# Mutating an antibody Fv against a bacterial metal-binding protein

Target sequence: MEPPKELEGHRFVGDKRIQRVHDLDSCAHEDVIGGICTSRSYATFGPDELREARNRGYKPAACCS

Starting Fv, numbered sequentially along each chain: VH: QVQLKESGPDLVQPSQTLSLTCTVSGFSHTNYSDHWVRQPPGKGLEWVGTLLVSGKTVYNSALKSRLSISRDTSKNQVFLKLSSLETEDTAMYYCTRVDLASDTLTALEYWGQGTSVTVSS VL: DIQMTQTTSSLSASLGDRVTFSCRASQDVDDYLNWYQQKPDGTVKLLIFYANRLQSGVPSRFSGSGSGTDYSLTIANLEQEDFATYFCQQSFIEKYTFGSGTKLEIK

The predicted pose of the binder on its target:
């Protein structure tokens, strides 16, 4: 999917509302990602990796599997 | 405040096509999905289908061969068409909206009052 | 597809009682489980979202619990306006599904 501008250069985005992380390379739910960005309650990760997201307490979103 | 209002015919005949309109007011952003839900008399709520912001549709498998959901964003309207009507399609029809940017996440936050449709010969 | 099961079709209770509604999903819905109230006039409103979070304007006597496949709605200290039908619904996958509903009737 084409990522929102706010997420340019990022593979992983965390939804702070529910502590779930999306993989933008595999996520098919563009509307959910758009909603996360508009909510302004999201995180990005440095390093940009699932392991880093998990270390910060995020669980993988099932819609991205 | 957000308001949803369903409109359309209250009586239709079998084999015809049902056309319903949902008019939305008071909603201020574009990260939403629109849903239709129906309730046959004396029965529970049944999800009919969804129109995503992308224009992608997801339909109840039992209905999908007869179902079309669309929108006109310039008029703030969402449409339901259900073809080849049967008497079992008699129900209260609700339009609902999910605000994907709100704290309610993917829940059906906004509901219209519903419109009654009878399919009878 | 995910099926939502509410095995109890009706409950009877008195004002001031505590009641609990049960809902089971055919698979793990990752807390994407919502509860709705339908009044006798047909109006529907969201009560609980994401398993246990209270919608704005809903009294605190309503609460949600559960995880995975098993979820519950509890109403403490029942009031007259609480006699209605309650539906659970999953929003985990794009094909939303509802339970069949449990009607709360006055004893």
């Amino acid at each position: 999917m084409e990522p929102p501008k706010e997420l340019e250069g990022h593979r992983f985005v965390g939804d702070k509302r529910i502590q779930r992380v999306h993989d933008l390379d595999s996520c098919a739910h563009e509307d959910v990602i758009g909603g996360i960005c508009t909510s302004r309650s999201y995180a990005t990760f440095g390093p940009d990796e699932l392991r880093e997201a998990r270390n910060r307490g995020y669980k993988p979103a099932a819609c991205c599997s | 405040q957000v308001q949803l209002k369903e409109s359309g015919p209250d009586l239709v005949q079998p084999s015809q096509t049902l056309s319903l309109t949902c008019t939305v007011s008071g909603f201020s952003h574009t990260n939403y999905s629109d849903h239709w839900v129906r309730q046959p008399p004396g029965k529970g709520l049944e999800w009919v289908g969804t129109l995503l912001v992308s224009g992608k549709t997801v339909y109840n498998s039992a209905l999908k061969s007869r179902l079309s959901i669309s929108r006109d964003t310039s008029k703030n309207q969402v449409f339901l068409k259900l073809s080849s009507l049967e008497t079992e399609d008699t129900a209260m029809y609700y339009c609902t909206r999910v605000d994907l940017a709100s704290d309610t996440l993917t829940a059906l936050e906004y509901w219209g009052q519903g419109t009654s449709v009878t399919v009878s010969s | 597809d995910i099926q939502m099961t509410q095995t109890t079709s009706s409950l009877s209770a008195s004002l001031g009682d505590r009641v609990t509604f049960s809902c089971r999903a055919s698979q793990d819905v990752d807390d994407y489980l919502n509860w709705y109230q339908q009044k006798p006039d047909g109006t529907v409103k969201l009560l609980i979202f994401y398993a246990n979070r209270l919608q704005s304007g809903v009294p605190s006597r309503f609460s949600g619990s559960g995880s995975g496949t098993d979820y519950s709605l509890t109403i403490a200290n029942l009031e007259q306006e609480d006699f209605a039908t309650y539906f659970c619904q999953q929003s985990f996958i794009e094909k939303y599904t509802f339970g069949s509903g449990t009607k709360l009737e006055i004893k």

Each effect reported here rests on a predicted interface, so structures and outcomes alike are computed, not measured.

## Heavy-chain Leu52→Gly / light-chain Ile93→Ser

Q: How does this candidate rate against the incumbent, the best design so far?

A: Neutral, by prediction, so the starting design stays. Heavy-chain Leu52 packs against target Asp31. Glycine nearly loses that contact, but a new backbone hydrogen bond from heavy-chain Ser54 to Asp31 may compensate. Neither residue at light-chain 93 makes steady contact.

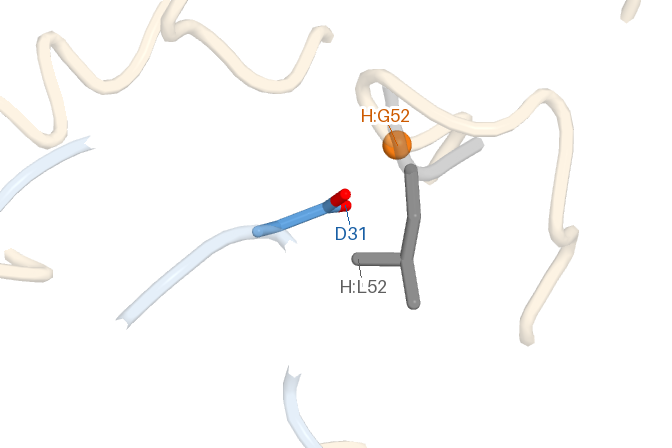
Heavy-chain Leu52→Gly beside target Asp31, with the old side chain gray, the new orange and the target blue. Only one of the repeated predictions is pictured each time, with dashes for its possible hydrogen bonds; the text counts only contacts that most of the models share.

## Heavy-chain Leu100→Asp / light-chain Tyr32→Phe

Q: Do these mutations tighten or loosen the modelled complex?

A: They loosen it greatly, leaving no reliable pose. Heavy-chain Leu100 packs against target Asp31 and makes a backbone hydrogen bond to Arg17, while light-chain Tyr32 only grazes target Ile18. An acid beside Asp31 could be repelled, but the two mutations' effects cannot be separated.

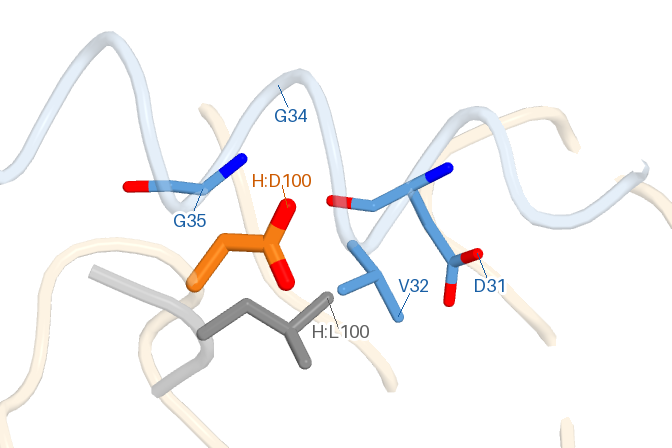
Heavy-chain Leu100→Asp, laid onto the earlier pose, near target Asp31, Val32, Gly34 and Gly35.

## Light-chain Tyr50→Ser

Q: Should this mutation go into affinity maturation?

A: No; predicted binding falls sharply. The tyrosine packs on target Ile18 and hydrogen-bonds to Arg20. Serine keeps a hydroxyl but probably lacks the bulk and reach for either job, and the candidate has no dependable pose.

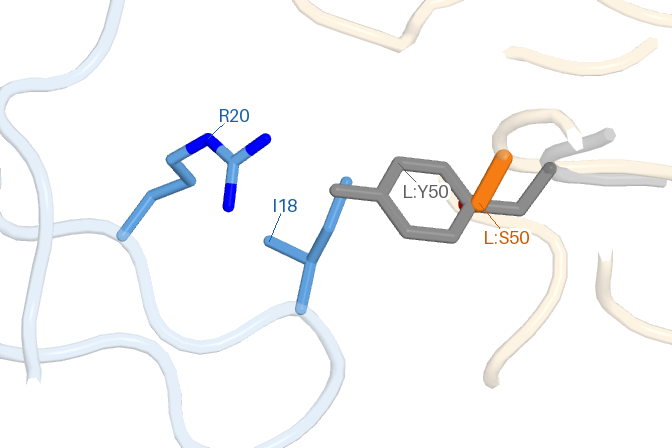
Light-chain Tyr50→Ser with target Ile18 and Arg20.

## Heavy-chain Ser102→Asn

Q: Keep or toss, binding-wise?

A: Either; predicted binding barely changes, and the incumbent stays. The serine's backbone hydrogen bond to target Arg17 fades to a faint touch. As the pose shifts, heavy-chain Asn31 leaves target Gly34 and Gly35, while heavy-chain Ser33 and Ser54 gain hydrogen bonds to target Asp31 and Glu30, respectively. These changes appear to cancel.

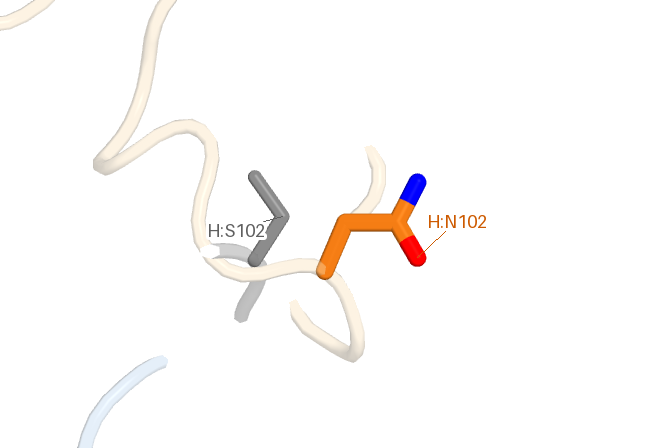
Heavy-chain Ser102→Asn, with no target residue close enough to draw.

## Heavy-chain Leu100→Glu

Q: Is binding tighter, looser or the same?

A: Far looser in the prediction, with no trustworthy pose. This time position 100 changes alone. Putting a charge where leucine packs is probably costly, especially a negative one against target Asp31.

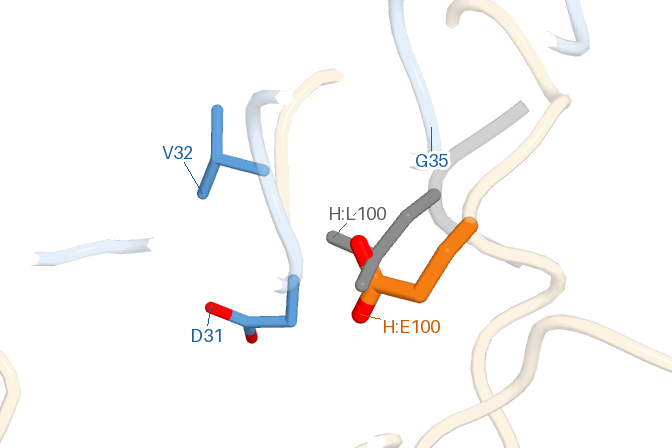
Heavy-chain Leu100→Glu, laid onto the earlier pose, near target Asp31, Val32 and Gly35.

## Heavy-chain Leu52→Ser

Q: How does this alter recognition of the target?

A: Predicted recognition is about the same, so leucine stays. Packing on target Asp31 gives way to hydrogen bonds from heavy-chain Ser52 and Ser54. Hydroxyls suit a carboxylate, and together with the glycine candidate this suggests that leucine's bulk is dispensable here.

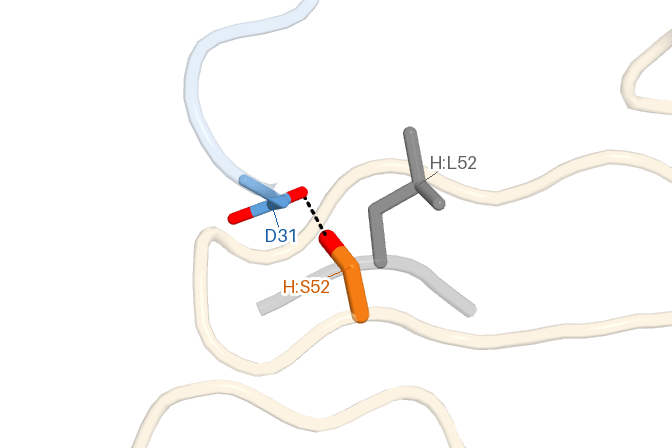
Heavy-chain Leu52→Ser beside target Asp31.

## Heavy-chain Leu100→Ile / Ala101→Leu

Q: How does this pair rate for binding?

A: Harmful, by prediction, and the pose becomes uncertain. Heavy-chain Ala101 sits against Gly35 and Thr38 on a target helix, where leucine may not fit. Isoleucine, which branches nearer the backbone, could also disturb the packing at position 100. Either mutation may be responsible.

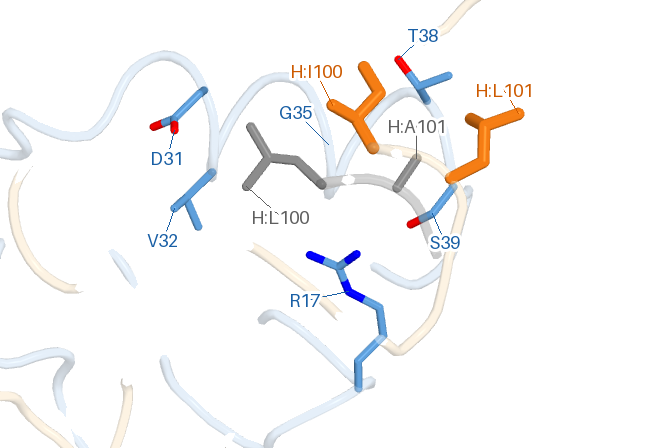
Heavy-chain Leu100→Ile / Ala101→Leu near target Arg17, Asp31, Gly35 and Thr38.

## Light-chain Ile93→Thr / Tyr96→Arg

Q: Does the modelled complex tighten or loosen?

A: It tightens, and this candidate becomes the incumbent. Neither original residue makes steady contact. Now light-chain Arg96 forms a salt bridge with target Asp31, while Thr93 brushes target His29. The pose shifts: heavy-chain Ser33 hydrogen-bonds to target Asp31, Leu52 packs on target Glu30, and Asn31 leaves the target's Gly34 and Gly35. Charge pairing is a plausible explanation, though neither mutation is tested alone.

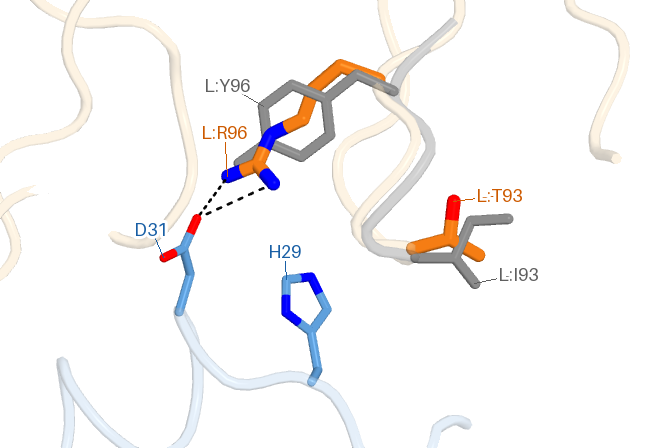
Light-chain Ile93→Thr / Tyr96→Arg near target His29 and Asp31, with the old binder laid onto the new pose.

## Heavy-chain Val53→Tyr / light-chain Arg53→Tyr

Q: Do these mutations belong in affinity maturation?

A: No; they severely undermine predicted binding, and no convincing pose emerges. In the incumbent, heavy-chain Val53 packs on target Glu30, and light-chain Arg53 hydrogen-bonds to the backbone of target Arg17. A rigid ring might crowd the first site or miss the bond at the second.

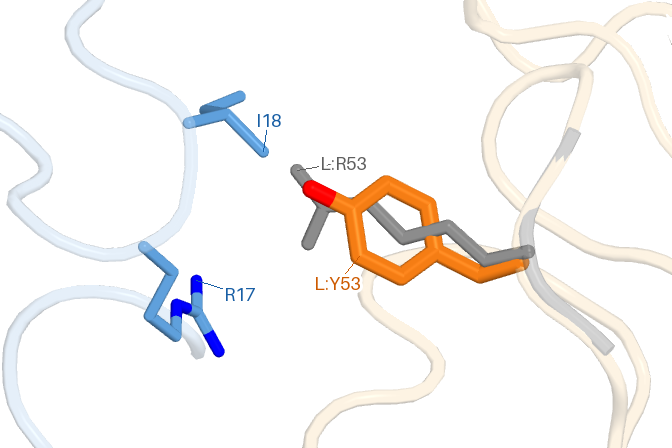
Light-chain Arg53→Tyr near target Arg17 and Ile18.

## Heavy-chain Asp103→Asn

Q: Keep it or toss it?

A: Either; computed binding is about level, and the incumbent stands. Neither residue holds a steady target contact, which may be why the charge matters little. Heavy-chain Val53 and Ser54 lose contacts with target Glu30, but light-chain Glu94 also moves clear of that like charge.

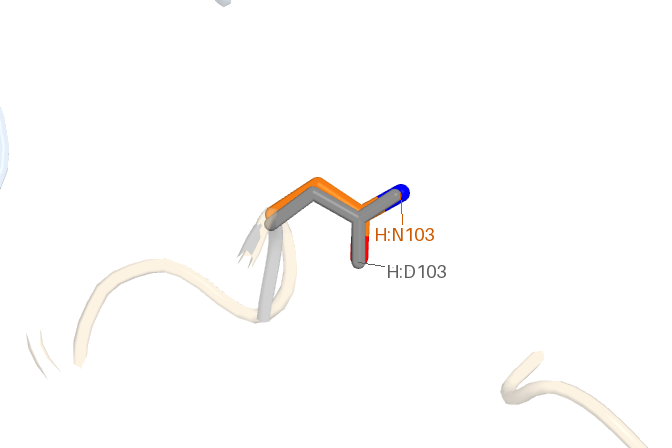
Heavy-chain Asp103→Asn, with no target residue near enough to show.

## Heavy-chain Ser54→Thr / light-chain Asp31→Ser

Q: Tighter, looser or unchanged?

A: Looser, as modelled, so both are dropped. Light-chain Asp31 forms a salt bridge with target Arg20, which neutral serine cannot replace. Heavy-chain Thr54 still hydrogen-bonds to target Glu30 and adds packing, but loses the backbone bond that serine makes. The missing charge pair is a likely contributor, though it is not isolated.

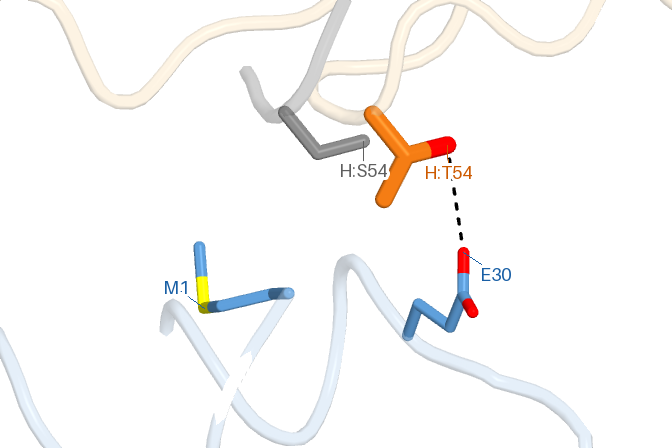
Heavy-chain Ser54→Thr with target Met1 and Glu30.

## Heavy-chain Leu105→Phe

Q: What happens to recognition of the target?

A: Predicted recognition improves, making this the incumbent. Both side chains pack on target Arg17 and Ile18, but a broad aromatic ring probably covers the arginine and its hydrophobic neighbour better. The gain comes even though light-chain Arg53 loses its hydrogen bond to Arg17 and heavy-chain Val53 leaves target Glu30.

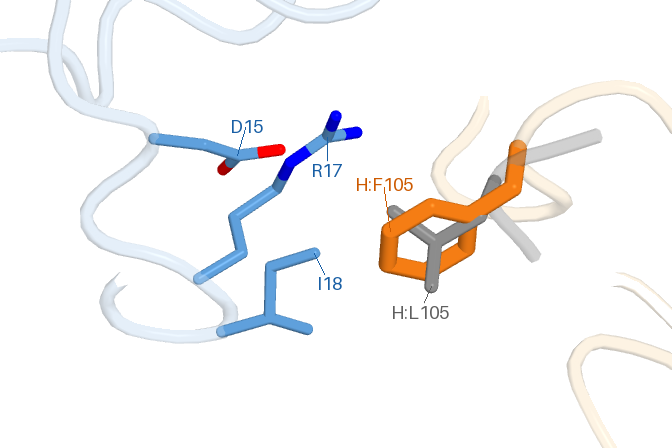
Heavy-chain Leu105→Phe with target Asp15, Arg17 and Ile18.

## Heavy-chain Ser33→Ile / light-chain Ser91→Thr

Q: How does this candidate rate for binding?

A: Very harmful, by prediction. Heavy-chain Ser33 hydrogen-bonds to target Asp31, whereas isoleucine only packs against it, and heavy-chain Leu100 loses its own contact there. Light-chain 91 has no steady contact before or after. Replacing a carboxylate's polar partner with hydrocarbon is the likelier cause, though threonine may contribute.

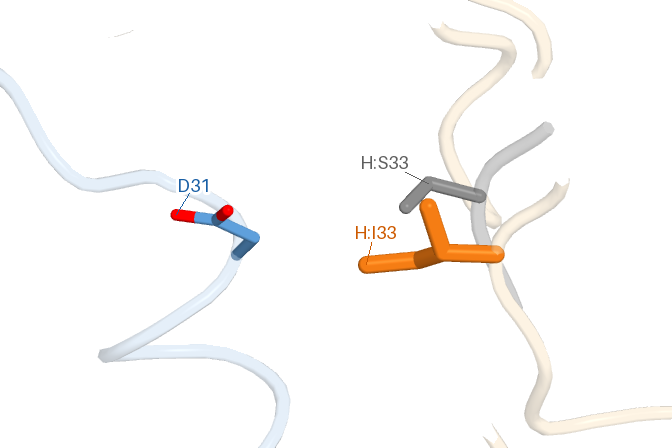
Heavy-chain Ser33→Ile beside target Asp31.

## Heavy-chain Lys56→Arg / Thr106→Val

Q: Does this pair tighten or loosen the computed complex?

A: It tightens it, and both mutations enter the incumbent. Heavy-chain Lys56 only skims target Glu30, whereas arginine forms a salt bridge with target Asp31. Heavy-chain Thr106 packs on target Asp31 and Val32, while valine just touches Ile18.

The pose shifts, with heavy-chain Asn31 hydrogen-bonding to the backbone of target Gly34 and Gly35, and heavy-chain Ser33 giving up its bond to Asp31. The salt bridge and helix contacts may explain the gain, but credit belongs to the pair.

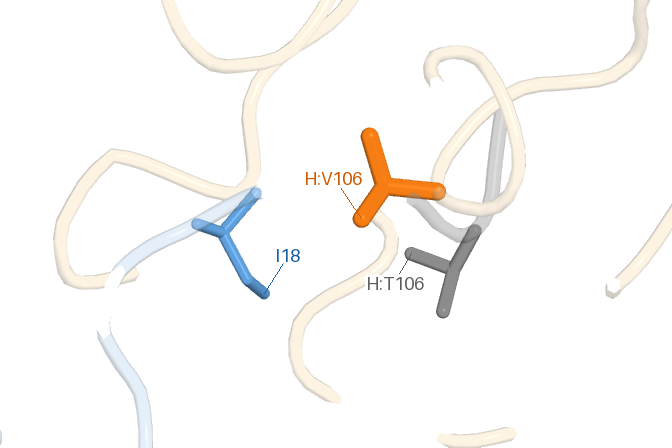
Heavy-chain Thr106→Val near target Ile18, with the old binder laid onto the new pose.

## Heavy-chain Ala101→Tyr / light-chain Tyr50→Leu

Q: Should these go into affinity maturation?

A: No; expected binding drops steeply. Heavy-chain Tyr101 packs on target Ser39 instead of Gly35 and Thr38, and heavy-chain Asn31 loses its hold on target Gly34 and Gly35, suggesting crowding at the helix. Light-chain Leu50 still packs on target Ile18 but cannot hydrogen-bond to Arg20. Both changes could hurt.

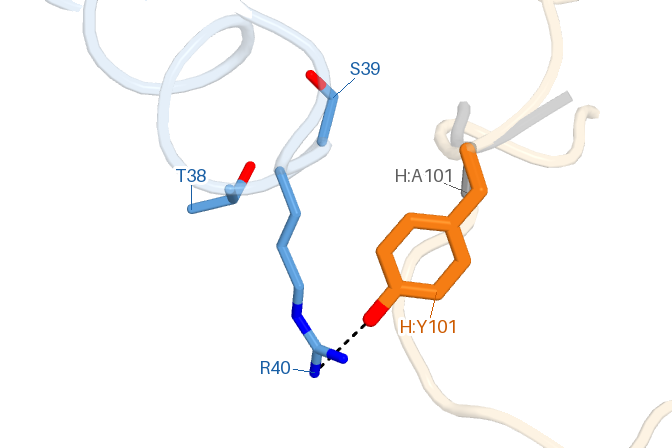
Heavy-chain Ala101→Tyr near target Thr38, Ser39 and Arg40, with the old binder laid onto the new pose.

## Heavy-chain Leu100→Lys

Q: For binding, is this one to keep or toss?

A: Toss; predicted binding worsens. Lysine gains a salt bridge to target Asp31 and a backbone hydrogen bond to Thr38, but loses leucine's backbone bond to Arg17. The pose shifts, pulling heavy-chain Asn31 off target Gly34 and Gly35. Since both charge signs fare worse here, leucine's uncharged shape seems to matter more than charge pairing.

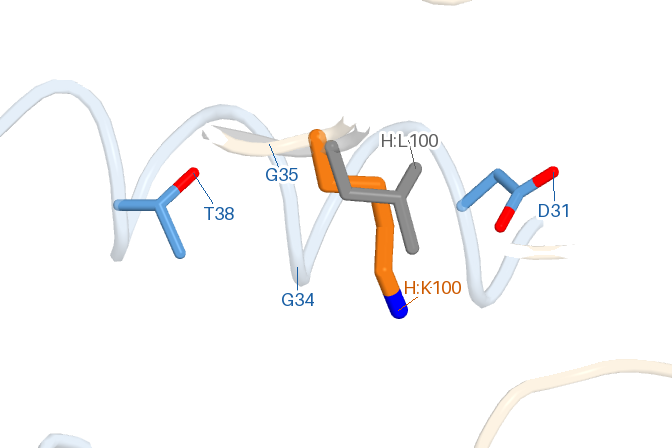
Heavy-chain Leu100→Lys near target Asp31, Gly34, Gly35 and Thr38, with the old binder laid onto the new pose.

## The resulting design

The best design carries heavy-chain Lys56→Arg / Leu105→Phe / Thr106→Val and light-chain Ile93→Thr / Tyr96→Arg. It is predicted to bind far better than the start, with moderate confidence in its interface.

Final sequence: VH: QVQLKESGPDLVQPSQTLSLTCTVSGFSHTNYSDHWVRQPPGKGLEWVGTLLVSGRTVYNSALKSRLSISRDTSKNQVFLKLSSLETEDTAMYYCTRVDLASDTFVALEYWGQGTSVTVSS VL: DIQMTQTTSSLSASLGDRVTFSCRASQDVDDYLNWYQQKPDGTVKLLIFYANRLQSGVPSRFSGSGSGTDYSLTIANLEQEDFATYFCQQSFTEKRTFGSGTKLEIK

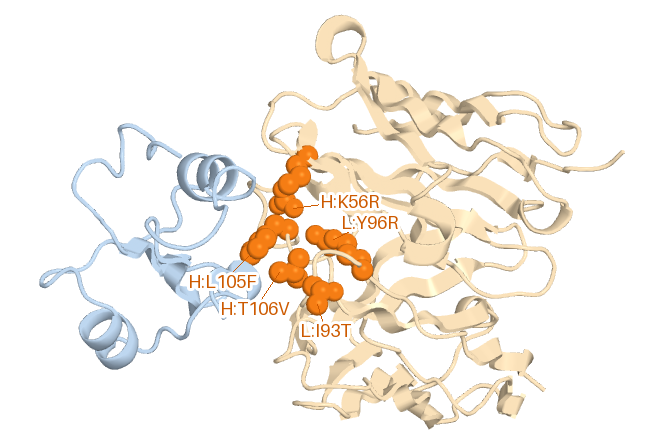
The final complex, with the target pale blue, the binder pale orange and the mutated side chains as orange spheres.

## What this target wants from a binder

Around target Asp31, the predictions favor polar and basic partners, such as heavy-chain Ser54 and Arg56. Light-chain Arg96 also arrives with a gain, although its salt bridge is not evident in the final pose. Heavy-chain 52 tolerates small residues, but neither charge is favored over leucine at heavy-chain 100.

At target Arg17 and Ile18, they favor aromatic packing from heavy-chain Phe105 and light-chain Tyr50, which also hydrogen-bonds to Arg20. Acids suit the nearby basic residues, with light-chain Asp30 pairing with target Arg20 and Lys59. Light-chain Tyr32 and Phe92 cover target Ala62.

Along the target helix at Gly34, Gly35 and Thr38, the modelled fit uses hydrogen bonds from heavy-chain Asn31 and a small alanine at heavy-chain 101.

The predictions argue most clearly against acids at heavy-chain 100 and serine at light-chain 50. More tentatively, since the evidence comes from paired mutations, they disfavor bulk at heavy-chain 101, isoleucine at heavy-chain 33, tyrosine at position 53 of both chains, and removing the charge of light-chain Asp31.